# Fitting an antibody to an HxlR-type protein

A lysine on one of the target's helices offers an antibody both a positive charge to pair with and a long hydrocarbon stem to lean against. The target is a bacterial HTH hxlR-type domain-containing protein, and the binder is an antibody Fv. Every structure and outcome here comes from computation, with nothing measured at the bench.

Target sequence: MNVSITENIGENSKTRSVRRRAGRTGCSVEATLSVIGGVWKPVLLFHLLGGRLRFNALCRLTPNATQRMITLQLRELEADGIVARTVYPEVPPRVEYELTPLGHSLKPVLLSMRSWGADFQASLDESRVAAQPCEGAEPA

Starting antibody: VH: QVQLVQSGAEVKKPGASVKVSCKAFGYTFTDYYIHWVRQAPGQGLEWVGWIFPLLDSARYAQKFQGRVTMTRDTSISTAYMELSRLRSDDTAVYYCARDFDTGGYQALAYWGQGTMVTVSS VL: DIQMTQSPSSVSASVGDRVTIACQASQSVRNYLNWYQQRPGKAPQLLIYKASSLQSGVPSRFSGSGSGTDFTLTINSLQPEDFATYYCQQIYGPPFTFGGGTKLEIK

The predicted pose of the binder on its target:
């Protein structure tokens, strides 16, 4: 273990050290995954493209995730400089998140993931069952 | 080629509302923010707000909060800005502009031609 | 809100001169700063993004520098077509405020 490197980095650097390790093969895709890789991170970021959201709203938008999981992933995104967290001193405290300018730079990546995912889901429906479509989901 | 075409000039009385349209061509409308920027005669540029059409989500400068509404119709690739309770100091050219393509950086690379809104009694 | 202050408000210069325009933010905007050119009667046009990156099609005589709170637009060999008003804009956070503008008049 290289203790001197860890001690010189600081709080955000510990998370970045983990992210950099994931990208050490020189592949830029691995570097991207070190930042947005996680069960819920891309989904949270997609919704934040629409603007600032309360923590509870983000949880409702990810109902299959625990609040602890969402908290941990948002804190990692904050540590990586992707989201900004604001705490309002109410009782109980209100916590909101929004994308930083760096976070907004992920927009093309997130939209590409959404587009690819939609095509993938459509191909699964075609190959699994020859169902008669009654009415498709309204386009986005 | 990206193009933003705005609705024509409007003359309004104080207290009225105006709705300016911005029709987008040459790109996937829902993938980019549309910003609204105004310029009073002889004055500088003022950011009014933006809308992200995919999520129908808008954010406004505090100065306009409560008087401006930004909407869109994705079926015709058109964004709208409505400004209510007009005052004479709302007289300006209103521009729509699209954000920068690569990397999601918010630079206004493409501009509509502008819509003159005149508020006079 | 982040205030953007431009100076000078106007400048008169000759063809071939070097002109500098300053833009100061009330707090750090890092490199999230754009420069626009607006010719009379026209919509603004993007010149520079990320403080120093030249937009496609912009002549190399234009350059931007700075970070944090202090930024400069430089025109190294002024041409007649550079008669326009120049605006900086921060995009560090909404509202994405503009500077007051600098009108460049060419003698």

Antibody residues carry H: or L: for the heavy or light chain, numbered sequentially along each chain. Unprefixed residues belong to the target, so H104 is a target histidine.

Our lysine is K107. In the starting design, our first lead, it forms a salt bridge with H:D99 and a backbone hydrogen bond with H:D31, and lies against H:Y33 and H:F52. Nearby, H:L54 and H:L55 cover F46, H:W50 meets H104, H:R59 pairs with E98, and L:Y32 rests on P101.

## L:I91V

L:I91, in CDR-L3, only grazes P101. If we shorten it to valine, would you expect a stronger or weaker binder?

Weaker, the prediction says, and the variant cannot be placed reliably on the target. So faint a contact hardly explains this, though the missing methyl group may have supported the neighboring loops. We keep the starting design.

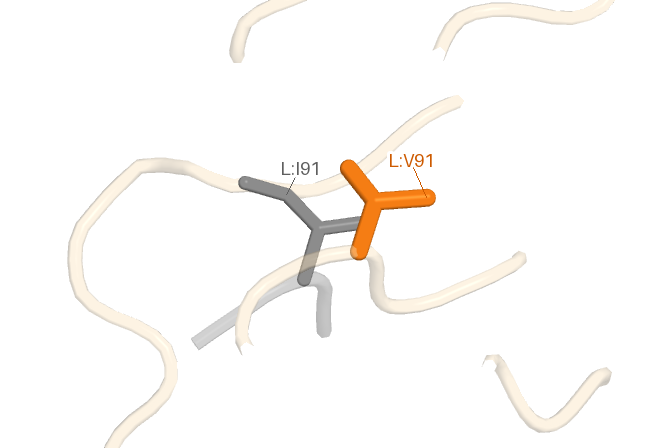
L:I91V, with the old side chain gray and the new one orange; target residues, blue in these close-ups, are too distant to appear here. Here and below, any dashes link polar atoms that lie close in one sampled model; the description keeps to bonds found in a majority of the models.

## H:G103L + L:I91V

Take the same valine and add leucine at H:G103, a CDR-H3 residue that brushes H104, S105 and P108. Does this variant retain less predicted affinity than the current lead?

Yes, far less, again without a dependable binding position. Since valine alone costs less, the leucine appears to add harm, perhaps by crowding the target helix. Neither substitution stays.

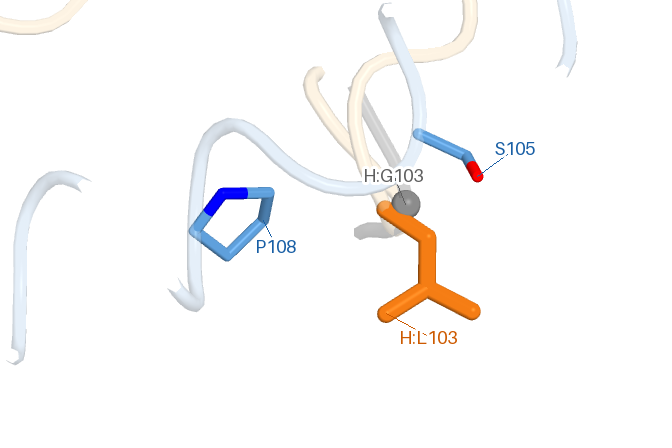
H:G103L beside target S105 and P108.

## H:G103S

Now H:G103, in light contact with H104, S105 and P108, becomes serine. Would that be a gain or a loss for modelled binding?

Neither one. Serine keeps those light contacts, while H:Y33 stops leaning on K107. A small side chain seems to fit, but the current lead stands.

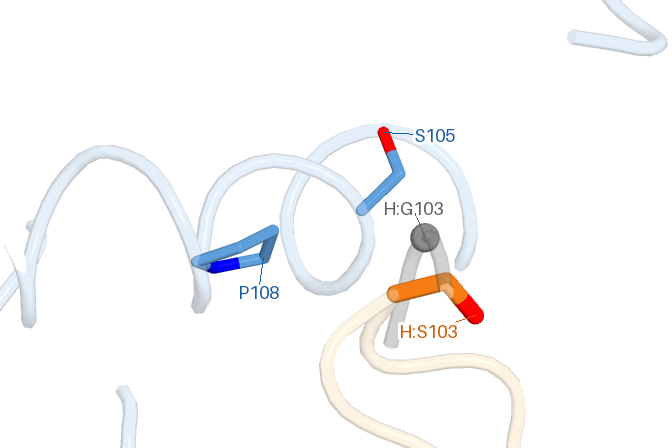
H:G103S beside target S105 and P108.

## H:T102D + H:Q106F + L:G93S

In CDR-H3, H:Q106 skims H104, while H:T102, like L:G93 in CDR-L3, has no lasting target contact. Gain, loss or no change from these substitutions?

A predicted gain, and all three enter the current lead. H:F106 settles against H104, and L:Y92 now rests on P101. The new aspartate and serine make no steady contact. An aromatic ring plausibly suits the flat histidine better than a flexible amide does, but we cannot separate the three contributions.

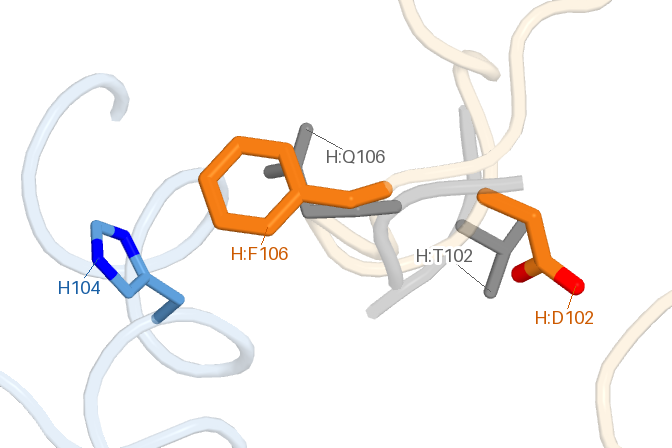
H:Q106F + H:T102D, with target H104.

## H:Y32F + H:F52E + H:F106E

H:Y32 in CDR-H1 grazes K107, H:F52 in CDR-H2 lies against L49 and K107, and H:F106 meets H104. Does removing the tyrosine's hydroxyl and turning both phenylalanines into glutamates hurt or help?

It hurts predicted binding badly, and no convincing complex emerges. Although K107 could attract a glutamate, the likely price is lost ring packing and charge buried beside L49. We discard the set without knowing which change costs most.

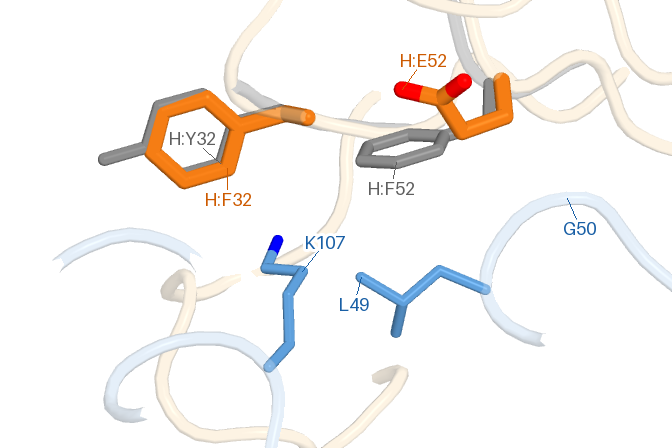
H:F52E + H:Y32F laid onto the earlier design's pose, with target L49, G50 and K107.

## H:G103S beside H:D102 and H:F106

H:G103 still brushes H104, S105 and P108, but its loop now carries aspartate and phenylalanine. With serine here, would you call the result a stronger or weaker binder?

Stronger, by the computation, and serine joins the current lead. Its contacts match glycine's, so they do not explain the gain. Serine may steady this version of the loop. Notice that the same substitution can fare differently once its neighbors change.

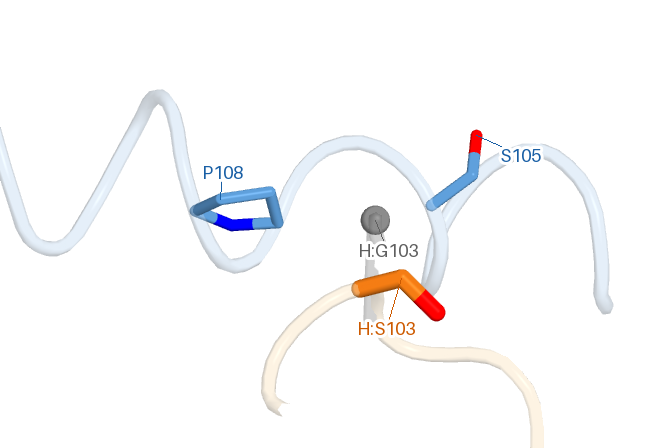
H:G103S, with target S105 and P108.

## H:F106W

H:F106 lies against H104. Does enlarging it to tryptophan leave less affinity than the current lead has?

No, predicted affinity is about the same. Tryptophan still meets H104, H:W50 trades H104 for G50 and G51, and H:S57 gains a hydrogen bond to the G50 backbone. Meanwhile H:F52 loses G50 and H:L55 loses H47. These shifts may cancel out, and phenylalanine stays.

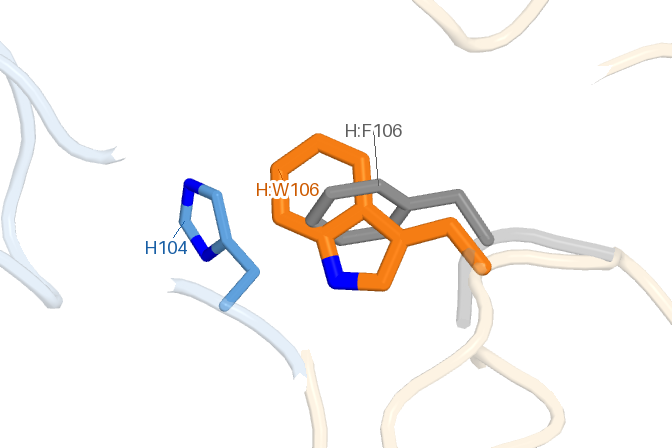
H:F106W beside target H104.

## H:L108M + H:A109G

H:L108 and H:A109 sit near the end of CDR-H3, and neither holds a contact with the target. Would methionine and glycine be a gain or a loss?

A gain in predicted binding, and both are carried forward. The new residues make no lasting target contact either, so any explanation is indirect. Together they may adjust how the loop's base sits within the antibody.

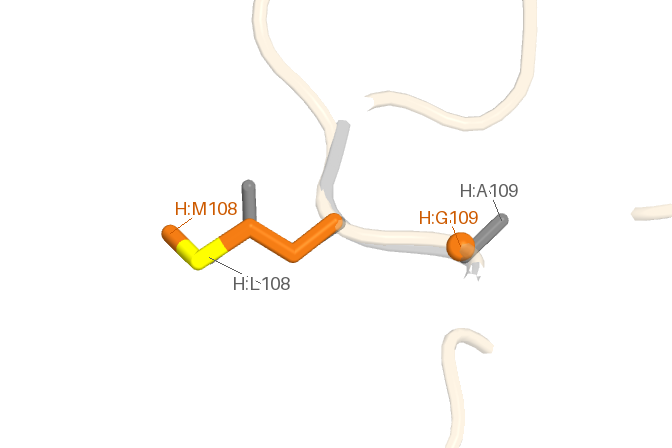
H:L108M + H:A109G, with the old binder laid onto the new pose and no target residue near enough to draw.

## H:D102E + H:S103Q + L:Y32W

H:D102 now skims K107 and P108, H:S103 brushes H104, S105 and P108, and L:Y32 in CDR-L1 rests on P101. Gain, loss or no change from enlarging all three?

A large predicted loss, so the current lead holds. Tryptophan keeps P101, but glutamate loses touch with K107 and glutamine with H104. Elsewhere, H:Y33 loses its packing against L49, and H:W50 picks up G50 as H:F52 lets go. The added bulk may shift the whole interface, though no single substitution can be blamed.

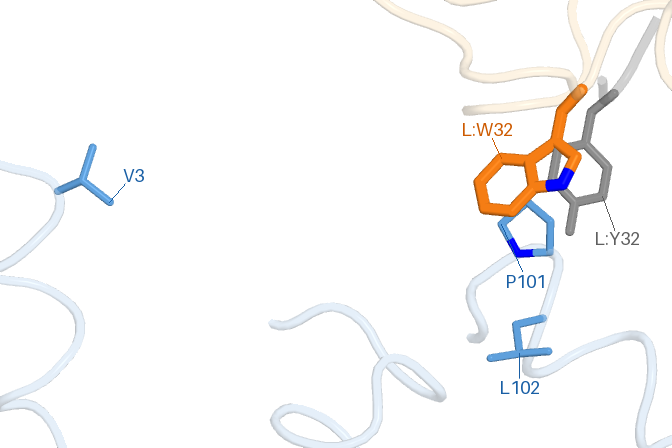
L:Y32W, with target V3, P101 and L102.

## H:F52I + H:L55F

In CDR-H2, H:F52 covers L49, G50 and K107, and H:L55 nestles against F46, H47 and L49. Does removing a ring at the first position and adding one at the second hurt or help?

It hurts modelled binding severely, leaving no trustworthy pose, and we drop both. The pair remains hydrophobic, which suggests that this patch needs a particular shape as well as a greasy surface.

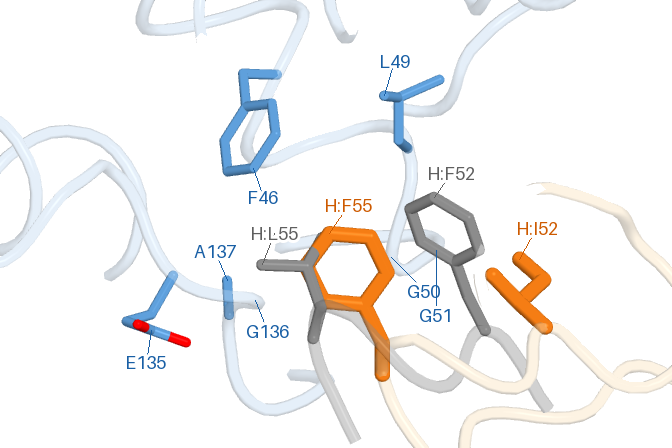
H:L55F + H:F52I, with target residues including F46, L49, G50 and G51.

## H:D102E + L:Y92W

H:D102 lightly meets K107 and P108, while L:Y92 in CDR-L3 leans on P101. With glutamate and tryptophan, would you expect a stronger or weaker binder?

Neither; predicted binding is comparable, and the current lead stays. Both residues keep their contacts, and either aromatic ring seems able to cover the proline. Glutamate's apparent harmlessness here points toward H:S103Q or L:Y32W in the earlier loss.

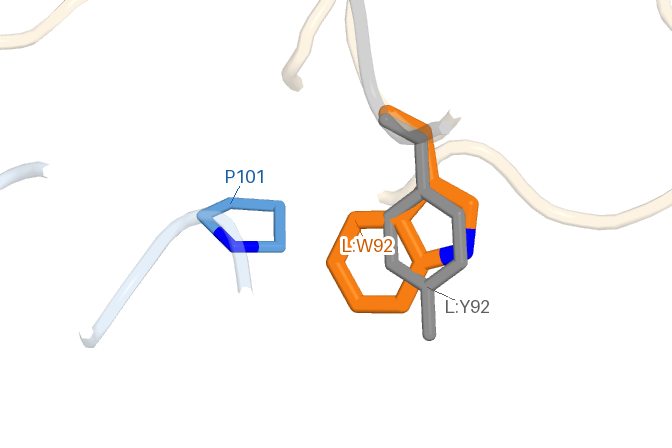
L:Y92W beside target P101.

## H:L54D + H:G104Q + L:R30N

H:L54 lies against F46 and R114. H:G104 in CDR-H3 skims target H104, S105, K107 and P108, while L:R30 in CDR-L1 has no steady partner on the target. Does this variant retain less predicted affinity than the current lead?

Yes, much less, with no reliable placement, so none of it is kept. Aspartate might pair with R114 but would cover F46 poorly, and glutamine may not fit where glycine approaches the helix. Either could contribute, as could the light-chain change.

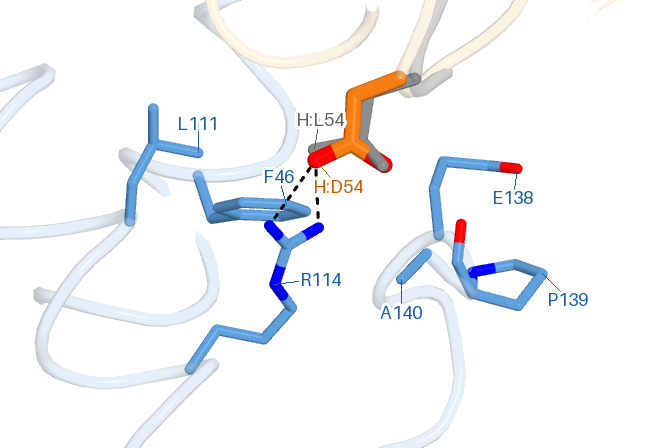
H:L54D, with target residues including F46, L111 and R114.

## H:D102T + H:S103G + L:V29I

H:D102, grazing K107 and P108, and H:S103, grazing H104, S105 and P108, revert to their starting identities. L:V29 in CDR-L1, without lasting target contact, becomes isoleucine. Would this be a gain or a loss?

A large computed loss, and the current lead is unchanged. Threonine keeps aspartate's contacts and isoleucine gains none, but glycine reaches only P108. That fits serine's earlier benefit, although the other substitutions may share the cost.

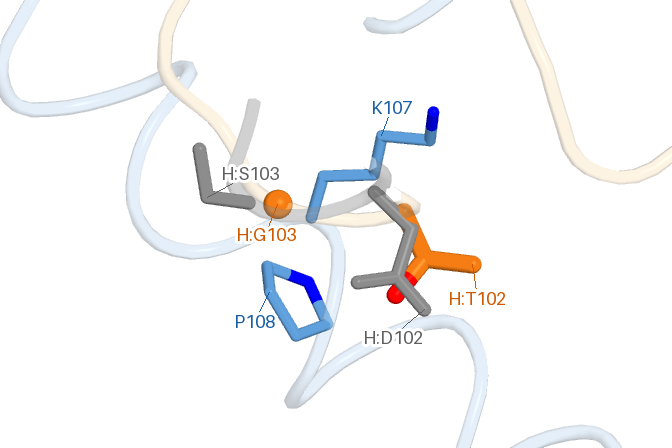
H:S103G + H:D102T, with target K107 and P108.

## H:D31W + H:D102T

H:D31 in CDR-H1 makes a backbone hydrogen bond to K107 and rests against L111, while H:D102 brushes K107 and P108. Gain, loss or no change from replacing both aspartates?

Essentially no predicted change, so we keep the current lead. All those contacts survive, as is reasonable for a bond made through the backbone. Neither negative charge seems essential, unless the two substitutions offset each other.

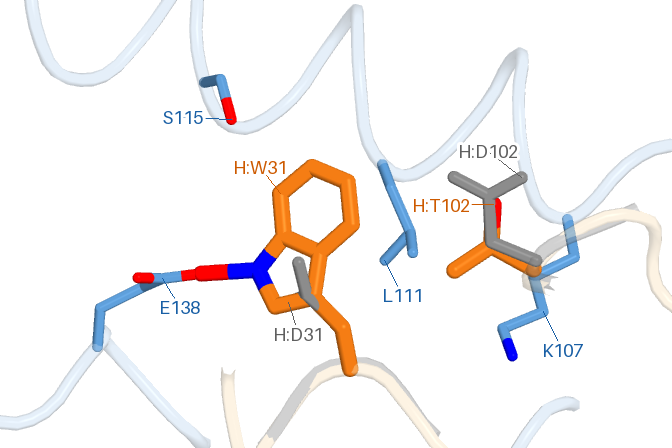
H:D31W + H:D102T, with target K107, L111, S115 and E138.

## H:S103L

H:S103 sits lightly against H104, S105 and P108. Does leucine here, on its own, hurt or help?

It hurts predicted binding, and serine stays. Leucine presses more firmly on P108 but gives up H104 and S105. As the earlier leucine and glutamine variants suggest, there is probably little room here.

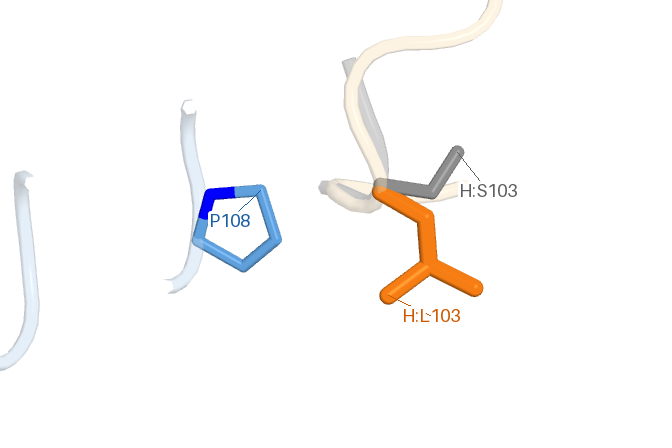
H:S103L beside target P108.

## What this target wants

The best design carries H:T102D + H:G103S + H:Q106F + H:L108M + H:A109G + L:G93S. It is predicted to bind far better than the start, with moderate confidence in the modelled interface.

Final antibody: VH: QVQLVQSGAEVKKPGASVKVSCKAFGYTFTDYYIHWVRQAPGQGLEWVGWIFPLLDSARYAQKFQGRVTMTRDTSISTAYMELSRLRSDDTAVYYCARDFDDSGYFAMGYWGQGTMVTVSS VL: DIQMTQSPSSVSASVGDRVTIACQASQSVRNYLNWYQQRPGKAPQLLIYKASSLQSGVPSRFSGSGSGTDFTLTINSLQPEDFATYYCQQIYSPPFTFGGGTKLEIK

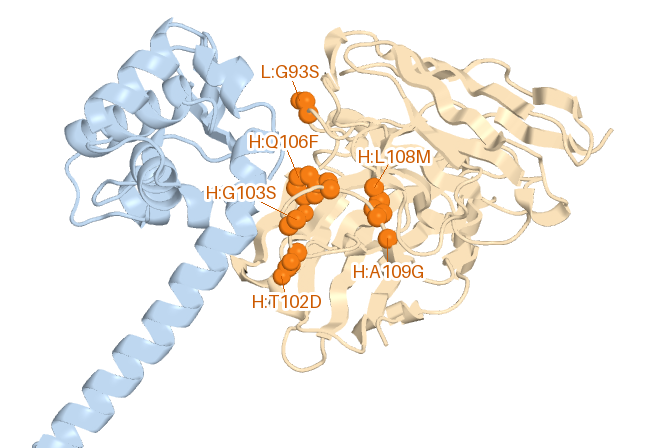
The final complex, with the target pale blue, the binder pale orange and side chains that differ from the start as orange spheres.

The predictions favor a closely fitted hydrophobic cover for F46, L49 and the stem of K107, supplied by H:Y33, H:F52, H:L54 and H:L55. They also favor aromatic rings against H104, from H:W50 and H:F106, and against P101, from L:Y32 and L:Y92. Tryptophan appears tolerated at H:106 and L:92, without clear benefit.

Polar contacts complete the site. H:Y33 and H:W50 hydrogen-bond to the backbones of L49 and G50, and H:R59 pairs with E98, though no variant tests those positions. The backbone bond from H:31 to K107 survives a very different side chain.

In CDR-H3, the predictions favor a small serine at H:103 and the methionine and glycine pair at H:108 and H:109, while H:102 looks permissive. They argue against bulk at H:103. With less certainty, because the substitutions come in groups, they also argue against enlarging H:G104, reshaping the H:F52 and H:L55 pair, or putting acidic side chains at H:52, H:54 or H:106.